Biochemist: The target is the tRNA-binding domain of the phenylalanine--tRNA ligase beta subunit from Bdellovibrio bacteriovorus.

Target sequence: AKDFNHVVIGHILEKDKHPNADKLSLCRVSTGEGVVHQIVCGAQNHKAGDRVIVALPGAVLPGNFAIKKSAVRGVDSAGMLCSLKELGLATESEGIAILPADAPVGKAYA

Starting nanobody, numbered sequentially like the target: QVQLQESGGGLVQPGGSLRLSCAASGTFSSYYYAGWYRQAPGKERELVASIFVQNVTEYAESVEGRFTISRDNVKNTLYLQMNSLKPEDTAMYYCRDDTDGSWGQGTQVTVSS

Folding the sequences together gives this model.
Amino acid sequence: AKDFNHVVIGHILEKDKHPNADKLSLCRVSTGEGVVHQIVCGAQNHKAGDRVIVALPGAVLPGNFAIKKSAVRGVDSAGMLCSLKELGLATESEGIAILPADAPVGKAYA
Amino acid sequence: QVQLQESGGGLVQPGGSLRLSCAASGTFSSYYYAGWYRQAPGKERELVASIFVQNVTEYAESVEGRFTISRDNVKNTLYLQMNSLKPEDTAMYYCRDDTDGSWGQGTQVTVSS
């Protein structure tokens, strides 16, 4: 049962290359309160230190796109780093949304 | 639970083209991670193409430049466009929702003169 909004502001702590998929990255993303998530991402425009929009398991994005925990080429992913297009807030996006450096980590987005 | 059904296979001459489709029923999660695989007689099933969230694609070396994976989110359908087909591409082709591990039943592609 999911009554909660699962789209929050995150802080990328680390970004590494995915060991089994050359075009993917493996990110460790803080959502505050000592909670860190491992997230696989296909975008190319983010780096450690960035504030980002995180859809956690339980989120349902436009297009009936349910976010789940999954294994991606053998590596667990507990969410998605979102573009504004994926959130339905823009008609086009280049990569994922990068928020201002003072964006409040852990706060619900939109 | 996702049910997957492939179509579009058949007999084609070398150099020809086919477009495979994979229709999903039920809850479909192919937006996140899905792929096409193939298995020739006497060989192991091998990955042909993958598509991930944000439309990142990967291809087996033997098909790169000739095959294109894509999806139509409105129709909940995964595609494989196969061009410049060779006899070596003869195989049973399967789609897979790699997020939940579901497989289709397969569609035969035969490339022969």

Structural biologist: All structures and binding effects here come from a prediction model, not from laboratory measurement.

Biochemist: What do F28T and D98Y do to the nanobody?

Structural biologist: They are predicted to impair binding severely. F28 in CDR1 has no stable contact and D98 in CDR3 only grazes target A71, so lost contacts cannot explain it. The mutant has no reliable pose.

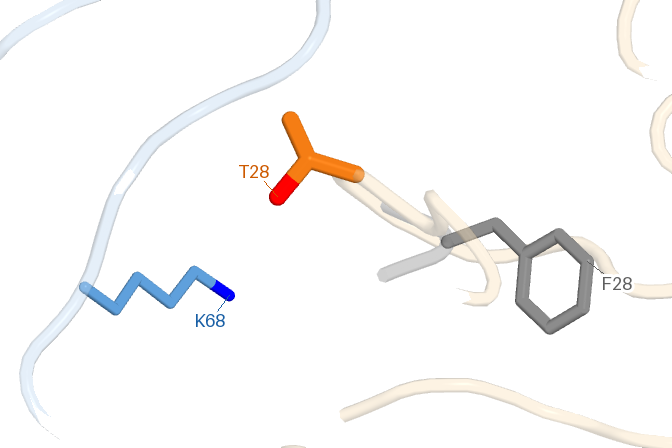
F28T overlaid on the earlier pose near target K68, with the old side chain gray, the new orange and target residues blue. Only one of the repeated predictions is pictured each time, with dashes for its possible hydrogen bonds; the description keeps to bonds found in a majority of the models.

Biochemist: And Y31I with D100T?

Structural biologist: The model expects impaired binding. Binder Y31 rests on target F65, while D100 has no steady partner. Losing the ring might matter, but the new placement is too uncertain to tell.

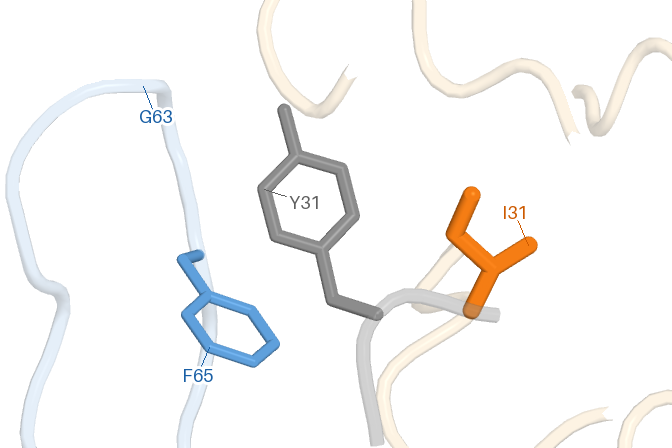
Y31I beside target G63 and F65.

Biochemist: How about Y32F and V53I?

Structural biologist: This pair is predicted to impair binding. Binder Y32 lies against target S70 and V72, and V53 in CDR2 against F65 and M80. Both changes are conservative, yet no dependable pose emerges.

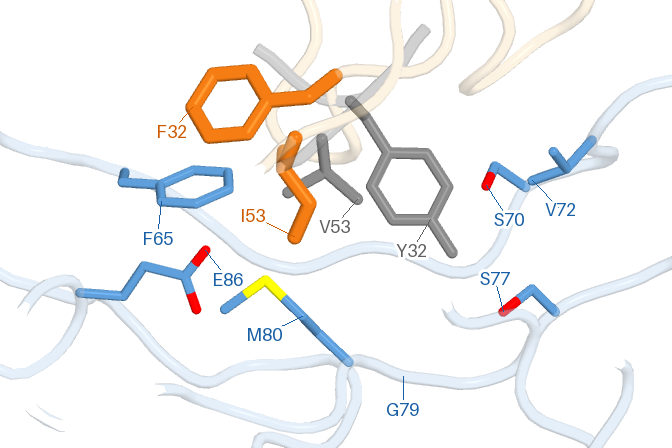
Y32F and V53I near target F65, S70, V72 and M80.

Biochemist: What about Y31I, Y33E, T99D and D100R?

Structural biologist: Predicted binding is essentially unchanged. Binder I31 keeps the contact with target F65. E33 trades packing on target V72 and R73 for a salt bridge to R73, and D99 leaves target S70 to pair with K68. R100 finds no partner. Gains and losses may cancel, and the start remains the incumbent.

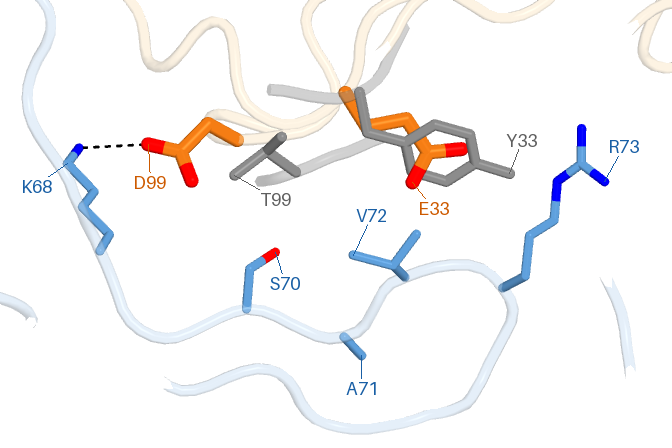
Y33E and T99D near target K68, S70, V72 and R73.

Biochemist: Suppose Y31I accompanies Q54N?

Structural biologist: That is predicted to impair binding sharply. Binder Q54 hydrogen-bonds to the backbone of target G42 and L81. A shorter amide might reach poorly here, but without a trustworthy pose that is speculation.

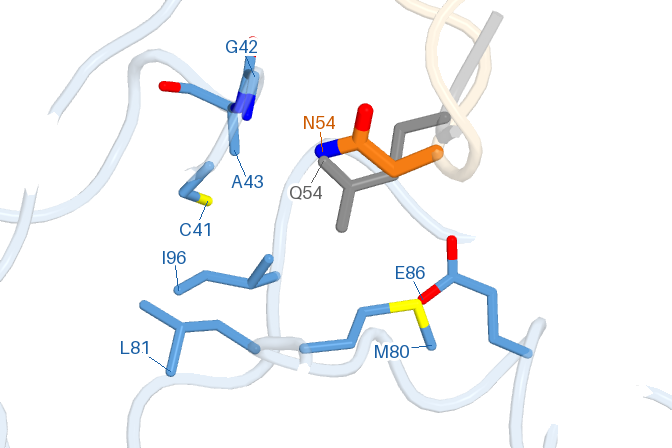
Q54N near target G42, L81 and E86.

Biochemist: And Y33E, F52L, V53I and Q54N together?

Structural biologist: They are predicted to improve binding, making this the incumbent. Binder E33 gives up tyrosine's packing but engages target R73 through both charge and backbone. L52 keeps target L24 and R73, releasing V72, while I53 leaves F65 for a nonpolar patch of V40, V72 and M80. N54 retains both backbone bonds and adds one to target E86, so asparagine can reach. V53I and Q54N both appeared in weaker designs, suggesting that context matters.

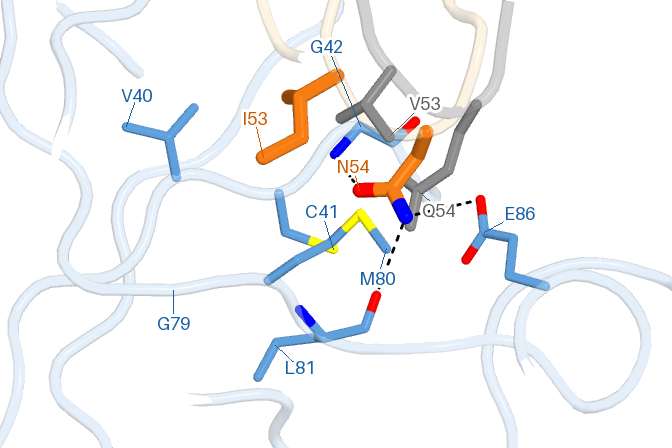
Q54N and V53I near target V40, G42, M80, L81 and E86.

Biochemist: From there, L52H and N54D?

Structural biologist: The prediction is badly impaired binding, with no credible pose. Histidine brings polarity beside target L24. Aspartate cannot donate asparagine's hydrogen bonds and may repel target E86.

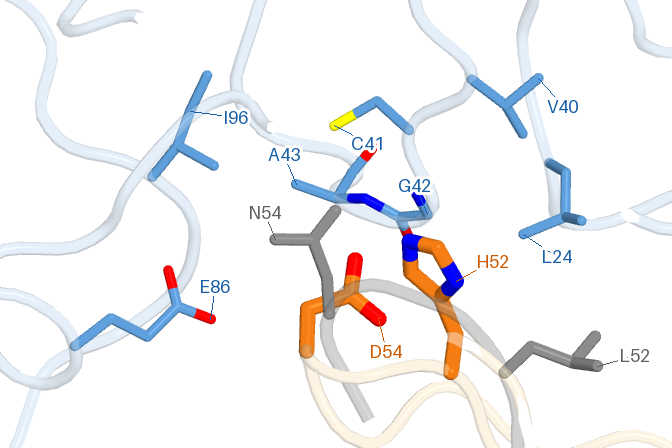
N54D and L52H near target L24, G42 and E86.

Biochemist: What happens with S29L and Y32F?

Structural biologist: Binding is predicted to improve, and both carry forward. Binder position 29 has no stable contact either way. Without its hydroxyl, F32 leaves target K68, keeps S70 and V72, and gains I67, S77 and G79. Binder Y31 also reaches target E86. Better ring burial is plausible, though Y32F did not help alongside V53I in the starting design.

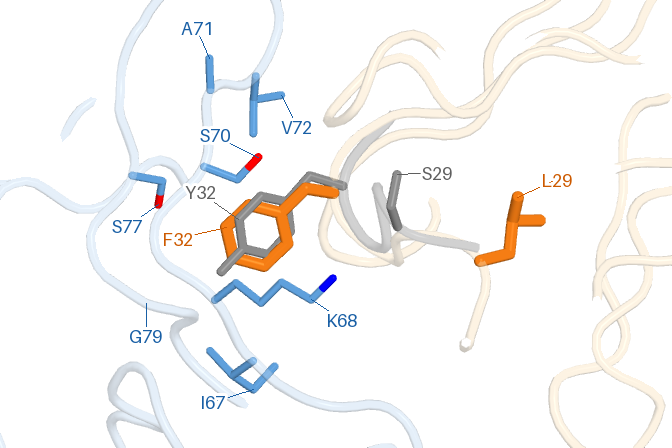
Y32F and S29L, with target I67, S70, V72, S77 and G79.

Biochemist: How do F28R and L52E fare?

Structural biologist: They are predicted to impair binding greatly. Binder F28 now touches target N64, and L52 rests on R73. Glutamate might seem suited to that arginine, but no convincing pose appears with these two charges.

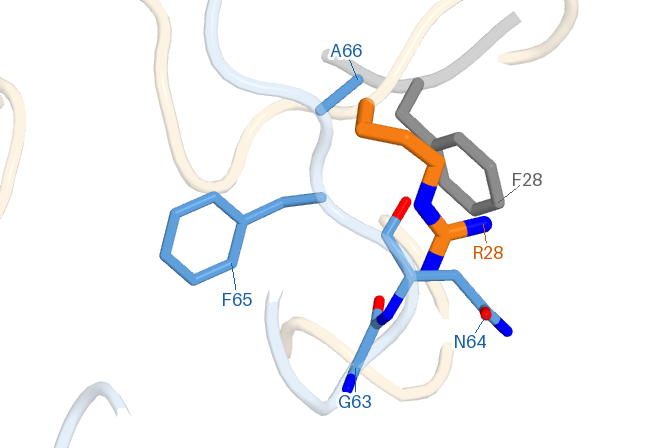
F28R overlaid on the earlier pose near target N64 and F65.

Biochemist: And F32I with I53M?

Structural biologist: Expect heavily impaired binding. Binder I32 retains only target V72 from the ring's broad footprint. M53 keeps target V40 and M80 but loses V72, and binder Y31 loses M80 and E86. The nonpolar side chains seem to need the right shape.

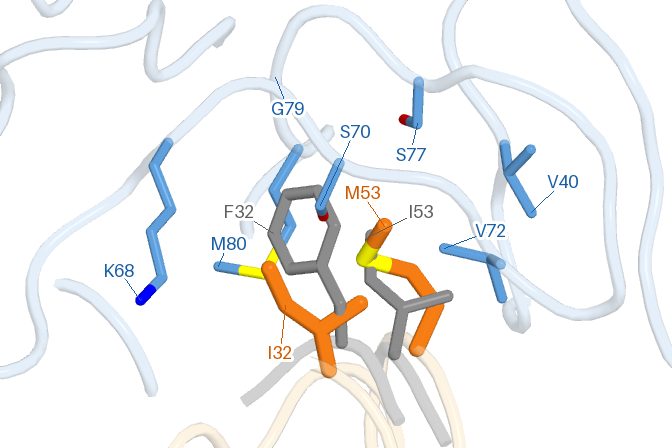
I53M and F32I near target V40, S70, V72 and M80.

Biochemist: What of Y31F, F32Y, L52F and N54Q?

Structural biologist: These are predicted to impair binding markedly. Binder Y32 and Q54 add hydrogen bonds to the target backbone, and F52 gains packing. However, positions 31 and 54 both lose target E86, Y32 loses I67, and binder I53 loses V40 and V72. Extra backbone bonds apparently do not compensate.

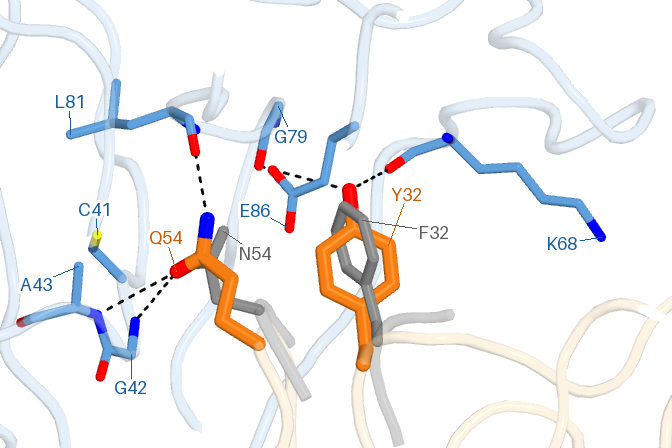
F32Y and N54Q near target G42, K68, G79, L81 and E86.

Biochemist: Then F28T, F32T, S50Q and E58D?

Structural biologist: Predicted binding is strongly impaired, and the pose is unresolved. Threonines replace the rings against target N64 and V72. Binder S50 and E58 both hold target R73, so lengthening one and shortening the other may misalign them.

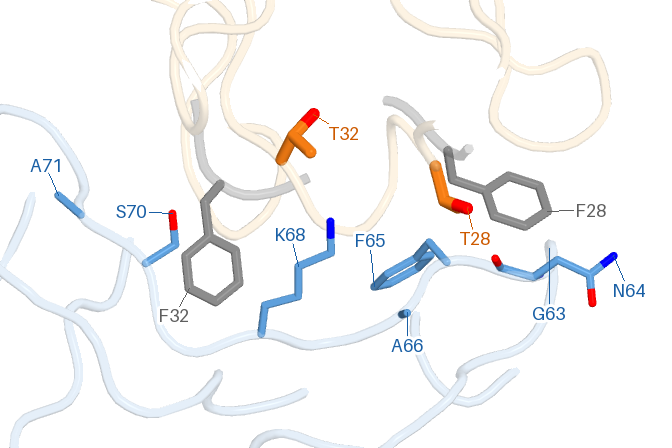
F32T and F28T overlaid on the earlier pose near target N64, F65 and S70.

Biochemist: How about F28Y, S50Y, V56L and T99V?

Structural biologist: The set is predicted to impair binding substantially. Binder S50 bonds to target R73, and V56 fits against K23, L24 and G42. Larger residues may crowd these sites, though no firm pose confirms it.

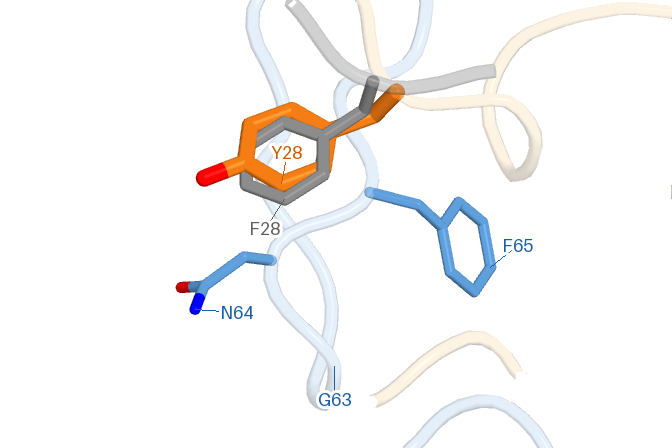
F28Y overlaid on the earlier pose near target N64 and F65.

Biochemist: And Y31F, F32G, E33G and T57V?

Structural biologist: They are predicted to impair binding. Binder F31 spreads onto target I67, S70 and V72, seemingly filling the space vacated at position 32, but G33 loses the salt bridge to target R73. V57 preserves the bond to target K23, which uses the binder's backbone.

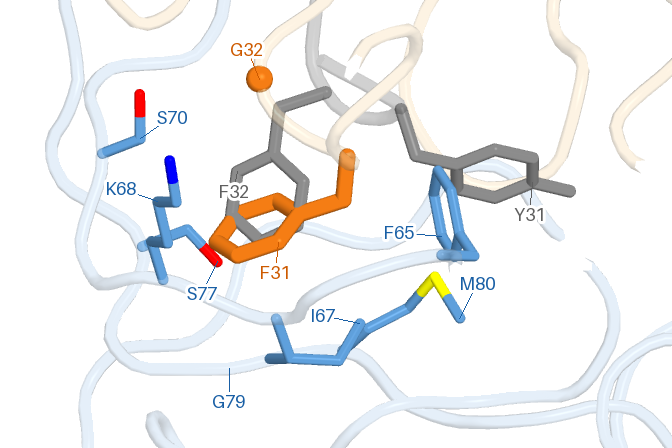
Y31F and F32G near target F65, I67, S70 and G79.

Biochemist: What about F28T with Y31I?

Structural biologist: This pairing is predicted to improve binding and becomes the incumbent. Binder T28 adds a hydrogen bond to the backbone of target N64 and packs against F65. I31 gives up target E86 but keeps F65 and M80. Neither mutation helped in earlier combinations, so the benefit probably depends on their surroundings.

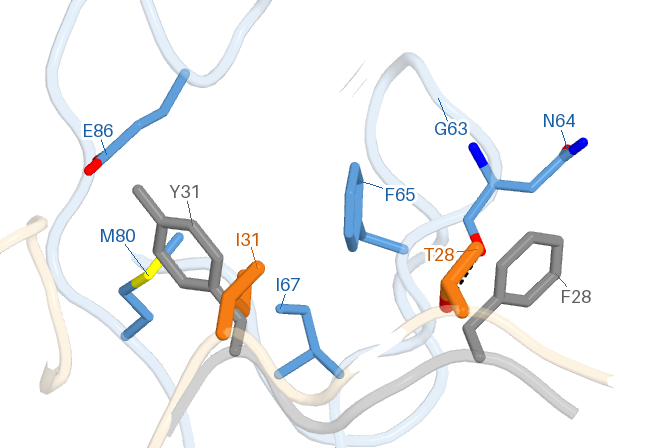
Y31I and F28T near target N64, F65, M80 and E86.

Biochemist: And I31A, F32Y, I53P and T57I?

Structural biologist: Modelled binding is severely impaired. Binder A31 loses target M80, and P53 keeps only V72 from its nonpolar patch. Y32 again bonds to the target backbone while losing I67, and I57 still holds K23. Thinner packing is a likely cause.

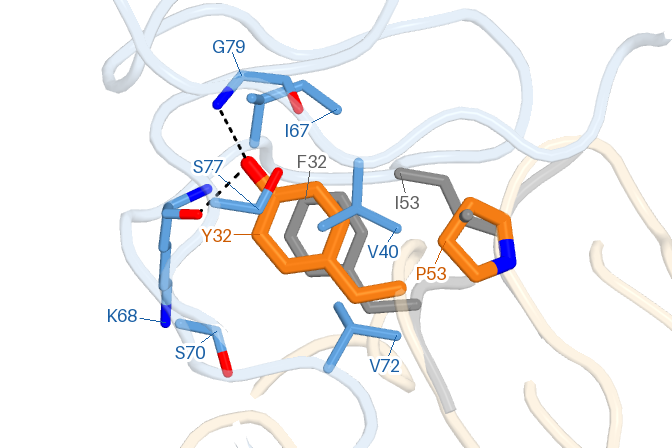
F32Y and I53P near target V40, I67, K68, V72 and G79.

Biochemist: What do I31V and S50Y do?

Structural biologist: They are predicted to impair binding drastically. The shorter binder V31 loses target M80. Y50 leans on target R73 instead of hydrogen-bonding, and binder E33 loses its salt bridge, perhaps through crowding. Binder T28 also loses its bond to target N64.

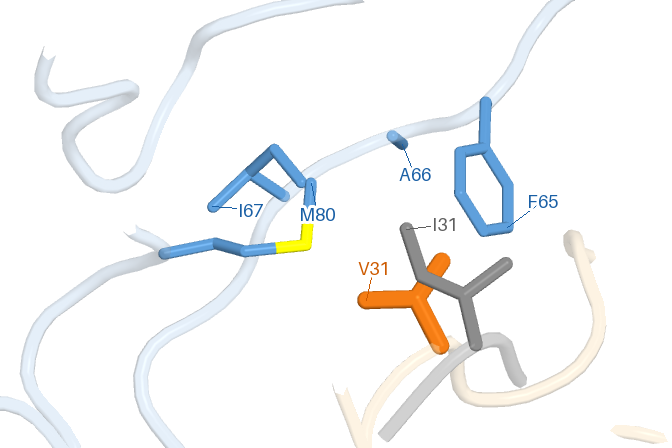
I31V near target F65 and M80.

Biochemist: Which design comes out best overall?

Structural biologist: The incumbent, carrying F28T, S29L, Y31I, Y32F, Y33E, F52L, V53I and Q54N. It is predicted to improve binding greatly over the start, with a confidently modelled interface.

Final sequence: QVQLQESGGGLVQPGGSLRLSCAASGTTLSIFEAGWYRQAPGKERELVASILINNVTEYAESVEGRFTISRDNVKNTLYLQMNSLKPEDTAMYYCRDDTDGSWGQGTQVTVSS

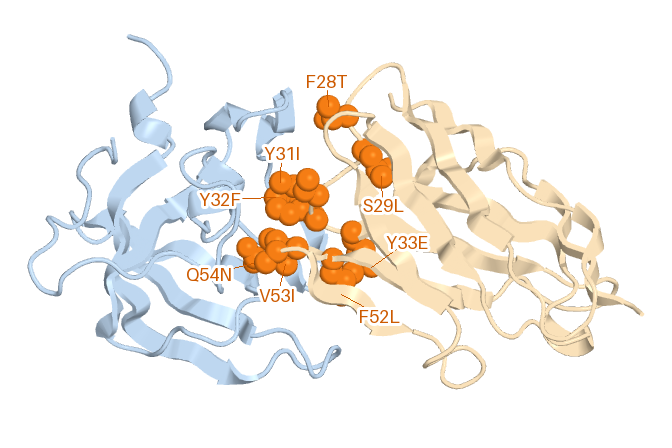
The final complex, with the target pale blue, the binder pale orange and mutated side chains as orange spheres.

Biochemist: So what does this target want?

Structural biologist: The predictions favor well-fitted nonpolar side chains in CDR1 and CDR2: binder I31 on target F65 and M80, F32 against I67, S70, V72 and G79, L52 on L24 and R73, and I53 on V40, C41, V72 and M80. Binder V56 covers target K23, L24 and G42.

Around these, they favor compact polar partners: binder T28 for the backbone of target N64, and N54 for target E86 and the backbone of G42 and L81. Target R73 takes two acids, binder E33 and E58, plus the small hydroxyl of S50.

They disfavor bulk at binder position 50, charge at 52 or 54, anything smaller than isoleucine at 31, and replacing F32 or I53. Every design changes several residues at once, so these are preferences for combinations, with no single mutation isolated.